# Varying a minibinder against an actinomycete polyketide cyclase/dehydrase

A tryptophan stands out on one helix of this target, a polyketide cyclase/dehydrase from Actinomycetes. Leucines, valines and tyrosines continue the surface around it, and an arginine-rich loop borders the site. The binder is a 63-residue minibinder. All structures and binding effects described here come from computation, not from measurement.

Target sequence: MYHMVQIVDVTVHSPADPARVYRLAADSATWPDWSPVLRYEREKAGDAHGVGEVRVFHNRGRRNPTREEVVELTPNRRVGYVLLSGLAIRGYRASIDLAPDSGGTRIRWHSSFEPKVRGTGWLYRWVLQLVITQYSKGLAARAAH

Starting binder sequence: MNNDTLPQLEAILAFFQRLTREYGLPLFREIAELLLAFVWVARRYERARRRRAGIRRGGILAR

Folding the sequences together gives this model.
Amino acid sequence: MYHMVQIVDVTVHSPADPARVYRLAADSATWPDWSPVLRYEREKAGDAHGVGEVRVFHNRGRRNPTREEVVELTPNRRVGYVLLSGLAIRGYRASIDLAPDSGGTRIRWHSSFEPKVRGTGWLYRWVLQLVITQYSKGLAARAAH
Amino acid sequence: MNNDTLPQLEAILAFFQRLTREYGLPLFREIAELLLAFVWVARRYERARRRRAGIRRGGILAR
């Protein structure tokens, strides 16, 4: 079903090069250093390249942690992940795409999902737009430090 | 961050917190929790910006 899919698509710039941004985005253990994530736990290790890692994030202000699985890692280009649980949405898939841009990196953090409760998709899209923008800016700033 | 929107975000947060208490639906709690994290960062940004604005313009303020 095509209608019900919600899209969040945020682009920011970092003066850091793509390899530096990638090292932060691809390493789940660094997320507390640049995002609202307070604590990270590895539920399942990924393969030799990191794909298949299941991570548990405890976020500021939240009672329920999110569980996410890393499903794609393309060095210096992309970190892809899905949400396994922790929010009332389904089919959540996100990508953090990195490209060279004016001596730094263009970071495009985009995702799609459907709401679990009919009619709530616009509300989750609005809130997740705010949250993902915050994550994107945090990543961009940390990489440049 | 726009300082003019922070009071509106706080009111929206309070609205969802009230809905959570009144109706008890996990949906309202989730939205309130997501908004709380964002509002918390916005408050920190506003405090940092106010500290920089207190420094005279002839110094380190670049904007």
């Amino acid at each position: 079903m095509y209608h019900m899919v919600q899209i969040v698509d945020v682009t920011v710039h970092s003066p850091a090069d793509p390899a530096r941004v990638y090292r932060l985005a691809a390493d789940s253990a660094t997320w507390p250093d640049w995002s609202p994530v307070l604590r990270y736990e590895r539920e399942k290790a990924g393969d030799a390249h990191g794909v298949g890692e299941v991570r548990v994030f405890h976020n500021r202000g939240r009672r329920n942690p999110t569980r996410e699985e890393v499903v794609e890692l393309t060095p210096n280009r992309r970190v892809g992940y899905v949400l396994l649980s922790g929010l009332a949405i389904r089919g959540y898939r996100a990508s953090i795409d990195l490209a060279p841009d004016s001596g730094g990196t263009r970071i495009r953090w985009h995702s799609s999902f459907e709401p679990k409760v009919r009619g709530t998709g616009w509300l989750y899209r609005w809130v997740l737009q705010l949250v993902i923008t915050q994550y994107s800016k945090g990543l961009a700033a940390r990489a440049a430090h | 961050m726009n300082n003019d929107t922070l009071p509106q975000l706080e009111a929206i947060l309070a609205f969802f917190q009230r809905l959570t208490r009144e109706y008890g639906l996990p949906l309202f709690r989730e939205i309130a929790e997501l908004l709380l994290a964002f509002v918390w960062v916005a408050r920190r940004y506003e405090r940092a910006r106010r500290r920089r604005a207190g420094i005279r313009r002839g110094g380190i303020l670049a904007r």

In the starting complex, the binder's first helix rests on that tryptophan, Trp126, and on target Leu123. Its second helix follows the target helix from Thr120 to Gln134 and also meets the target loop from Arg60 to Arg63. Each variant is made from the best design so far and compared with it, and every replacement is in the binder.

## 1. Leu9→Lys

Computed binding goes down with Leu9→Lys. The leucine, in the first helix, lies against target Trp126, whereas the lysine variant cannot be placed reliably on the target. A charged amine is probably a poor substitute for a nonpolar side chain beside this ring.

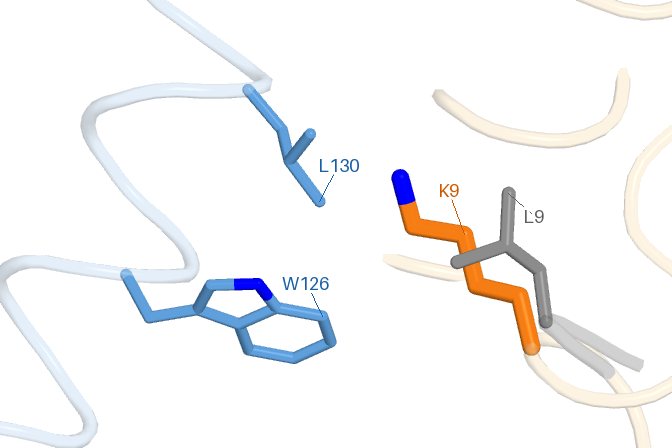
Leu9→Lys laid onto the earlier design's pose, with the old side chain in gray, the new one in orange, and target Trp126 and Leu130 in blue. These views use one predicted model apiece and draw its polar contacts as dashes; the text goes by what most predictions agree on, which may be fewer bonds.

## 2. Leu34→Phe

Leu34→Phe is predicted to be deleterious. From the second helix, Leu34 nestles among target Leu87, Tyr124 and Val127; with phenylalanine, the binding geometry becomes uncertain. Both side chains are hydrophobic, so the likely difficulty is fitting a larger, rigid ring into that space.

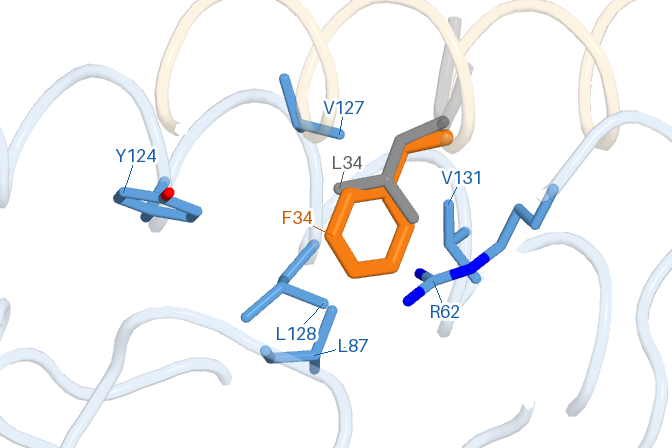
Leu34→Phe among target Arg62, Leu87, Tyr124, Val127, Leu128 and Val131.

## 3. Arg29→Pro

The calculation disfavors Arg29→Pro. The binder's arginine touches target Arg63, bringing like charges together, so removing it might seem helpful. Proline, however, lacks the backbone NH needed for helical hydrogen bonding and may distort the second helix. No dependable complex emerges in which to check this.

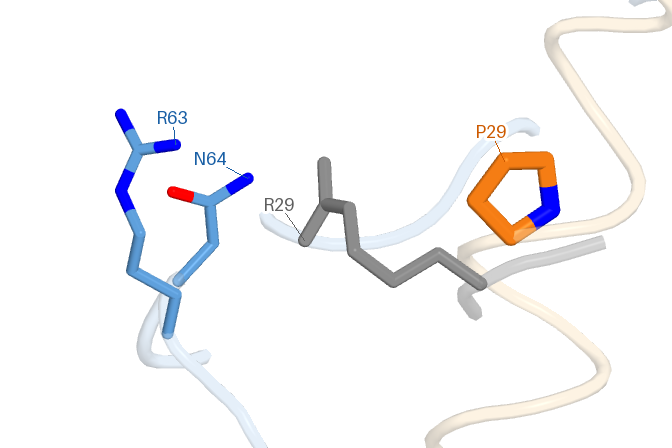
Arg29→Pro beside target Arg63 and Asn64.

## 4. Glu46→Asp

Glu46→Asp is predicted to be neutral. At this position, far along the second helix, neither residue makes a lasting contact with the target. Shortening the side chain while keeping its charge appears to matter little, and the replacement is not kept.

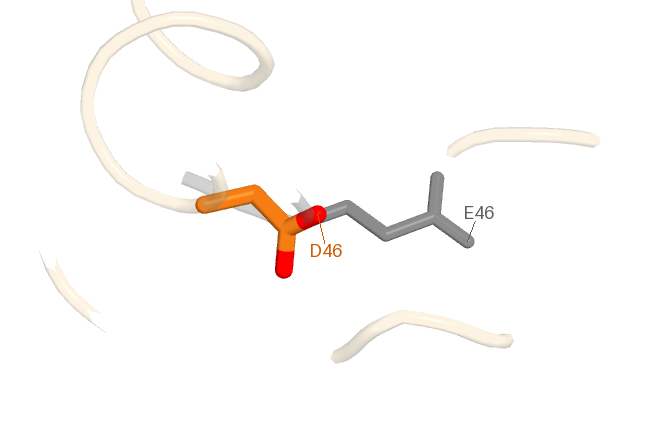
Glu46→Asp, with no target residue near enough to be drawn.

## 5. Leu9→Arg

Leu9→Arg is computed to be unfavorable. Arginine can stack on tryptophan in principle, but where leucine sat against target Trp126, this variant has no well-defined placement. Together with the lysine result, that suggests position 9 is ill suited to a long, positively charged side chain.

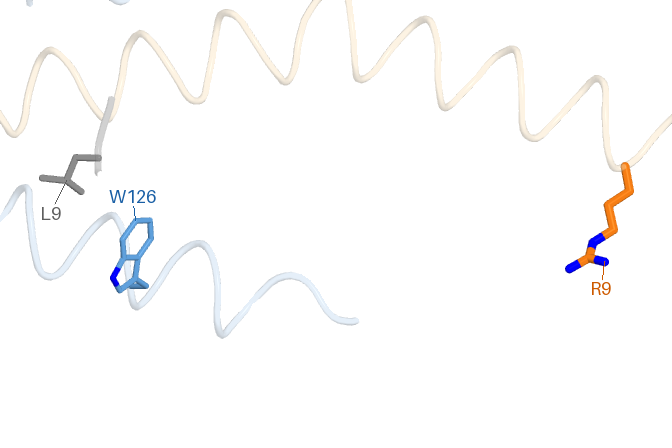
Leu9→Arg superimposed on the earlier design's pose, next to target Trp126.

## 6. Glu30→Met

With Glu30→Met, computed binding falls. Glu30, in the second helix, touches target Leu87 and hydrogen-bonds to target Tyr124 and the Ala88 backbone. The variant's pose is unresolved, but methionine cannot reproduce a carboxylate's hydrogen bonding, which plausibly accounts for the loss. The starting sequence remains the best design so far.

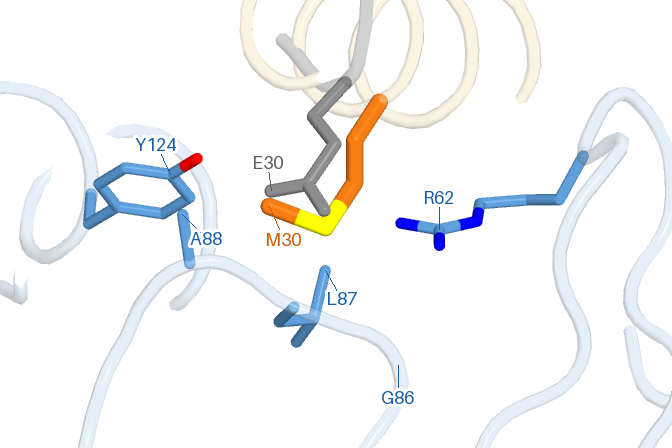
Leu87, Ala88, Tyr124 and Arg62 of the target around Glu30→Met, laid onto the earlier design's pose.

## 7. Leu27→Val

Leu27→Val is strongly favored by the calculation. Early in the second helix, valine meets the same target residues as leucine did, Thr120 and Tyr124. The differences lie elsewhere: binder Leu34 reaches target Val131, the backbone of binder Phe38 hydrogen-bonds to target Gln134, and binder Arg29 no longer sits close to target Arg63.

The shorter side chain may let the whole helix settle more comfortably along the target. This variant becomes the best design so far.

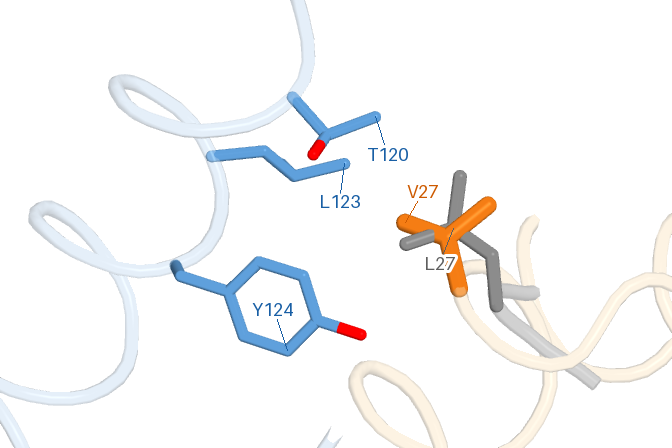
Leu27→Val against target Thr120, Leu123 and Tyr124.

## 8. Ile31→Leu and Leu34→Phe

Combining Ile31→Leu with Leu34→Phe sends computed binding sharply down. Both sit at the center of the interface, Ile31 on target Leu123, Tyr124 and Val127, and Leu34 on target Leu87, Val127 and Val131. The variant yields no trustworthy arrangement of the two chains. Since Leu34→Phe was already unfavorable alone, the part played by Ile31→Leu is unclear.

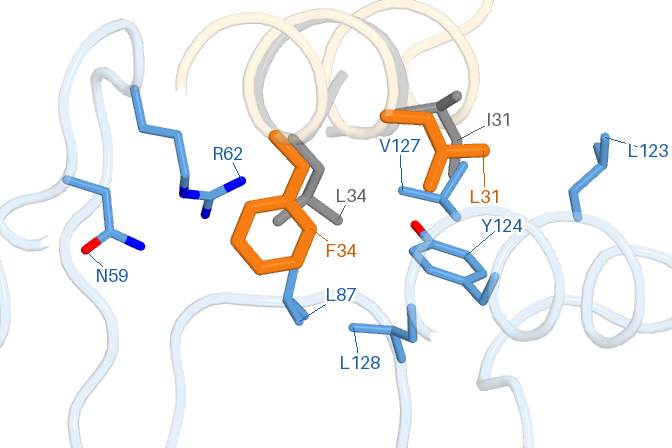
Ile31→Leu and Leu34→Phe with nearby target residues, including Leu87, Leu123, Tyr124 and Val127.

## 9. Val41→Ser

The prediction for Val41→Ser is deleterious. Serine keeps valine's contact with target Gln134 and adds target Pro36, and the second helix gains other contacts, including a hydrogen bond from binder Arg44 to the target Pro32 backbone. Meanwhile, binder Leu9 and Ile12 leave target Trp126, and binder Phe16 leaves target Leu123. The binder seems to shift at the expense of its first helix.

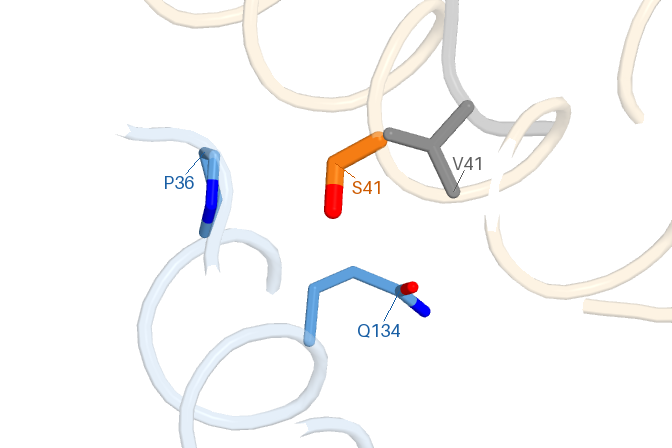
Val41→Ser near target Pro36 and Gln134.

## 10. Phe16→Ile and Phe38→Asn

Together, Phe16→Ile and Phe38→Asn are computed to be highly unfavorable. In the first helix, isoleucine fails to maintain phenylalanine's contact with target Leu123, and binder Leu9 loses target Trp126. In the second, Asn38 touches target Val131 and Gln134 but gives up Leu130 and the backbone hydrogen bond to Gln134. Reduced nonpolar packing on both helices is a reasonable explanation, though neither replacement is isolated.

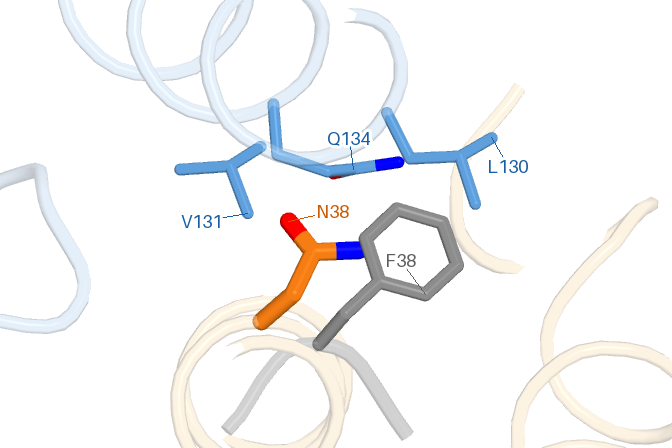
Phe38→Asn facing target Leu130, Val131 and Gln134.

## 11. Phe38→Val and Tyr45→Glu

Computed binding goes up with Phe38→Val and Tyr45→Glu. Val38 preserves the contacts with target Leu130 and Gln134, including the backbone hydrogen bond, and adds target Val131. Binder position 45, further along the helix, has no persistent target contact before or after. The visible change is thus at position 38, but an indirect contribution from the glutamate cannot be excluded. Both replacements are carried forward.

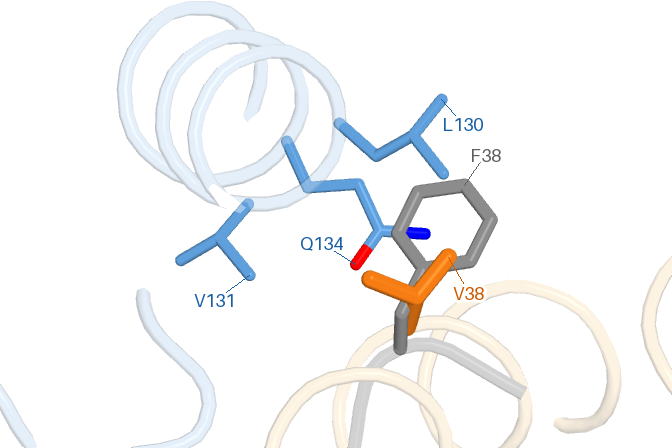
Phe38→Val beside target Leu130, Val131 and Gln134.

## 12. Glu33→Trp and Val38→Asn

The calculation heavily disfavors Glu33→Trp paired with Val38→Asn. Glu33 faces the target's basic loop and forms a salt bridge with Arg62. Tryptophan lies against target Arg62 and Asn64 and hydrogen-bonds to the Gly61 backbone, but supplies no countercharge. Binder Asn38 retains valine's neighbors while losing the backbone hydrogen bond to target Gln134. Either lost interaction could contribute, even though both positions still touch the target.

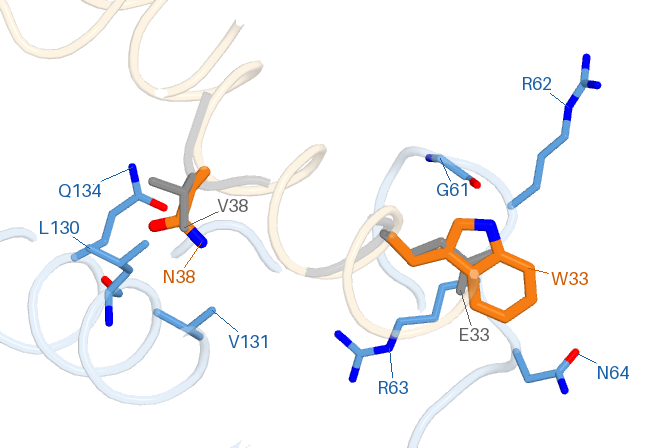
Glu33→Trp and Val38→Asn with target Gly61 to Asn64, Leu130, Val131 and Gln134.

## 13. Phe16→Leu and Val27→His

Phe16→Leu with Val27→His is predicted to be deleterious. Leu16 does not hold on to target Leu123, and His27 keeps target Thr120 but exchanges Tyr124 for Val117. Further along, binder Leu34 and Leu35 lose target Val131 and Val127, respectively, and binder Arg29 again approaches target Arg63. New contacts, from binder Phe28 to target Leu123 and a salt bridge from binder Glu30 to target Arg62, apparently do not compensate.

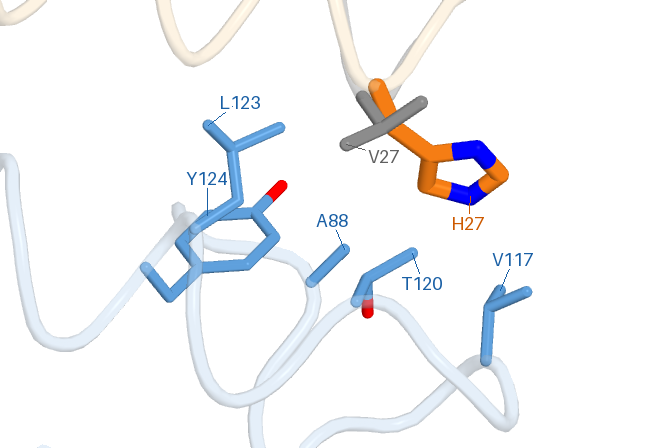
Val27→His among target Ala88, Val117, Thr120, Leu123 and Tyr124.

## 14. Asp4→Tyr and Ala37→Met

Asp4→Tyr and Ala37→Met are jointly predicted to be beneficial. In the binder's N-terminal loop, aspartate had no stable partner on the target, whereas tyrosine hydrogen-bonds to target Trp126 and leans on Leu130. In the second helix, alanine reached only target Pro36; the long, flexible methionine also reaches Asn59, Arg62 and Tyr135.

Elsewhere, binder Phe16 gains target Trp126, and target Arg62 acquires a salt bridge with binder Glu30 and a contact with binder Leu34. Both replacements extend the interface, so either may contribute, and both enter the best design so far.

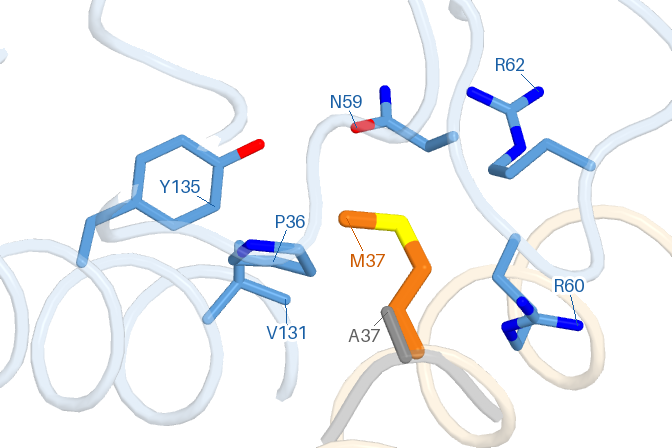
Ala37→Met amid target Pro36, Asn59, Arg60, Arg62, Val131 and Tyr135.

## 15. Val27→Ile and Ala42→Val

Computed binding is essentially unchanged by Val27→Ile and Ala42→Val. Ile27 keeps target Thr120 and Tyr124 and adds Leu123. Binder position 42 only grazes target Gln134 with either side chain, and binder Val38 loses its packing against that glutamine. Isoleucine shares valine's branching at the β-carbon, which may be why position 27 appears to accept it. Neither replacement is retained.

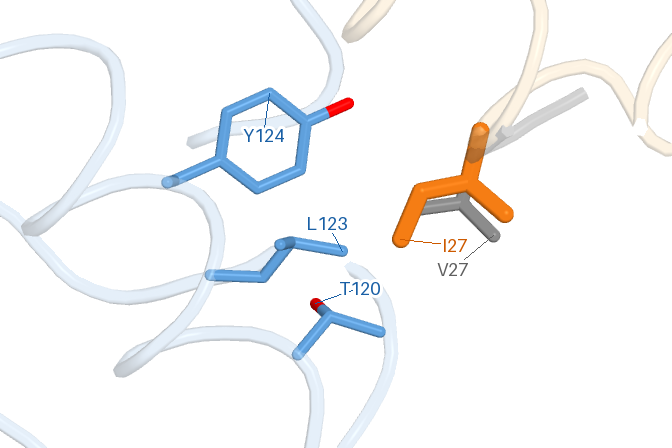
Val27→Ile next to target Thr120, Leu123 and Tyr124.

## 16. Val38→Ser

Val38→Ser comes out neutral in the calculation. Serine gives up valine's packing against target Leu130, Val131 and Gln134, but keeps the backbone hydrogen bond to Gln134 and adds one through its side chain. Binder Tyr4 also settles against target Trp126. These gains may offset the lost packing, so position 38 apparently need not be hydrophobic. Valine stays.

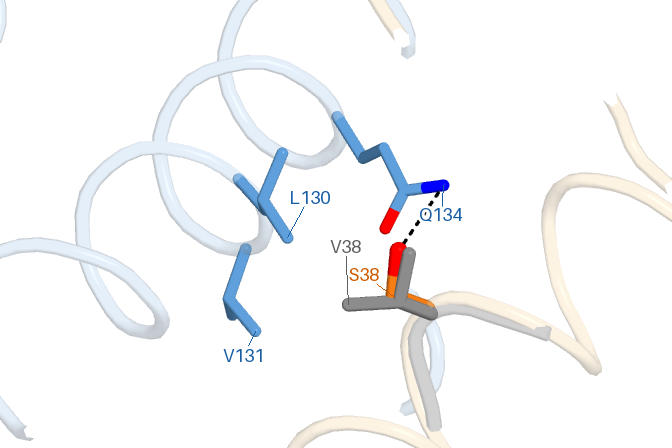
Val38→Ser alongside target Leu130, Val131 and Gln134.

## 17. Val27→Ser and Glu30→Ser

The pair Val27→Ser and Glu30→Ser is computed to be unfavorable. Where valine rested on target Thr120 and Tyr124, Ser27 merely brushes them and Val117. Ser30 still touches and hydrogen-bonds to target Tyr124, but loses the target's Arg62 salt bridge, Ala88 backbone hydrogen bond and Leu87 contact. Serine may be too short at both positions, though their effects cannot be separated.

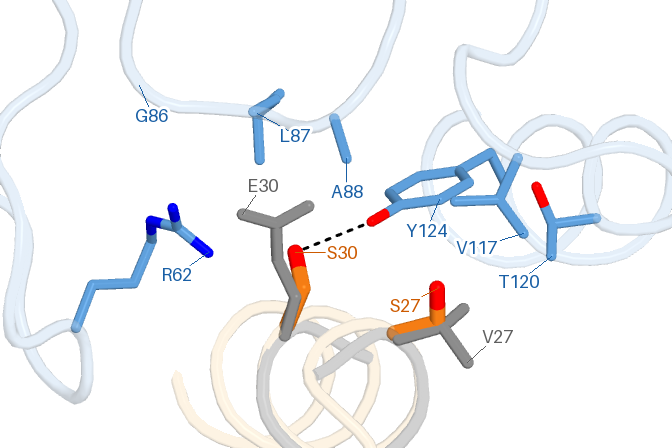
Val27→Ser and Glu30→Ser with target residues including Arg62, Leu87, Ala88, Thr120 and Tyr124.

## 18. Glu30→Trp

Glu30→Trp lowers computed binding. The indole finds target Ala88, Val117 and Tyr124, but glutamate's salt bridge to target Arg62 and its hydrogen bonds are gone, and binder Val27 loses target Tyr124. As with methionine, nonpolar bulk seems unable to stand in for the carboxylate's polar network. Glutamate is kept.

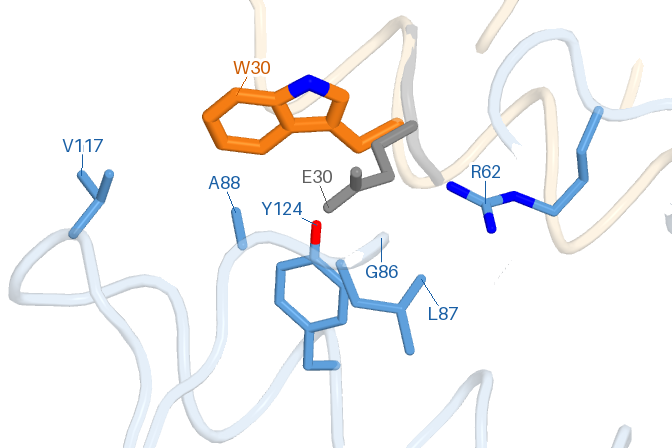
Glu30→Trp among target Arg62, Gly86, Leu87, Ala88, Val117 and Tyr124.

## The resulting design

The best design overall is variant 14, which carries Asp4→Tyr, Leu27→Val, Ala37→Met, Phe38→Val and Tyr45→Glu. Its predicted binding is far better than that of the starting design, and its interface is modelled with confidence.

Final binder sequence: MNNYTLPQLEAILAFFQRLTREYGLPVFREIAELLLMVVWVARREERARRRRAGIRRGGILAR

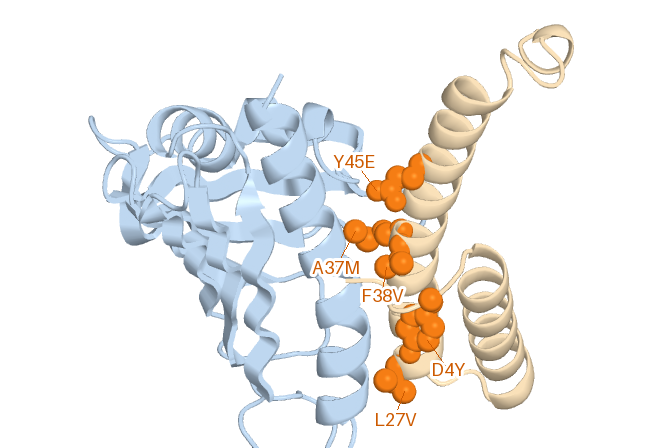
The whole final complex, with the target in pale blue, the binder in pale orange, and side chains that differ from the start as orange spheres.

## What this target wants from a binder

The predictions favor a helix that presents modestly sized aliphatic side chains to the target surface from Thr120 to Gln134. Binder Val27, Ile31, Leu34 and Leu35 form its core. Position 27 does much better with valine than with leucine and appears to tolerate isoleucine, while position 34 prefers leucine to phenylalanine. Position 38 accepts valine or serine, both of which preserve the backbone hydrogen bond to target Gln134, and position 41 prefers valine to serine.

Beside this core, the calculations favor glutamate at binder position 30, where it links target Arg62, Ala88 and Tyr124. Binder Glu33 complements target Arg62 and Arg63, although it was never varied alone. Around target Leu123 and Trp126, the favored first helix offers nonpolar Leu9, Ile12 and Phe16. Binder Tyr4 and Met37, favored as a pair, broaden the contact surface.

The predictions argue against positive charge at binder position 9, proline at 29, and methionine or tryptophan at 30. Smaller aliphatic residues at 16, histidine or serine at 27, tryptophan at 33 and asparagine at 38 also warrant caution, though each was disfavored only in combination with another replacement.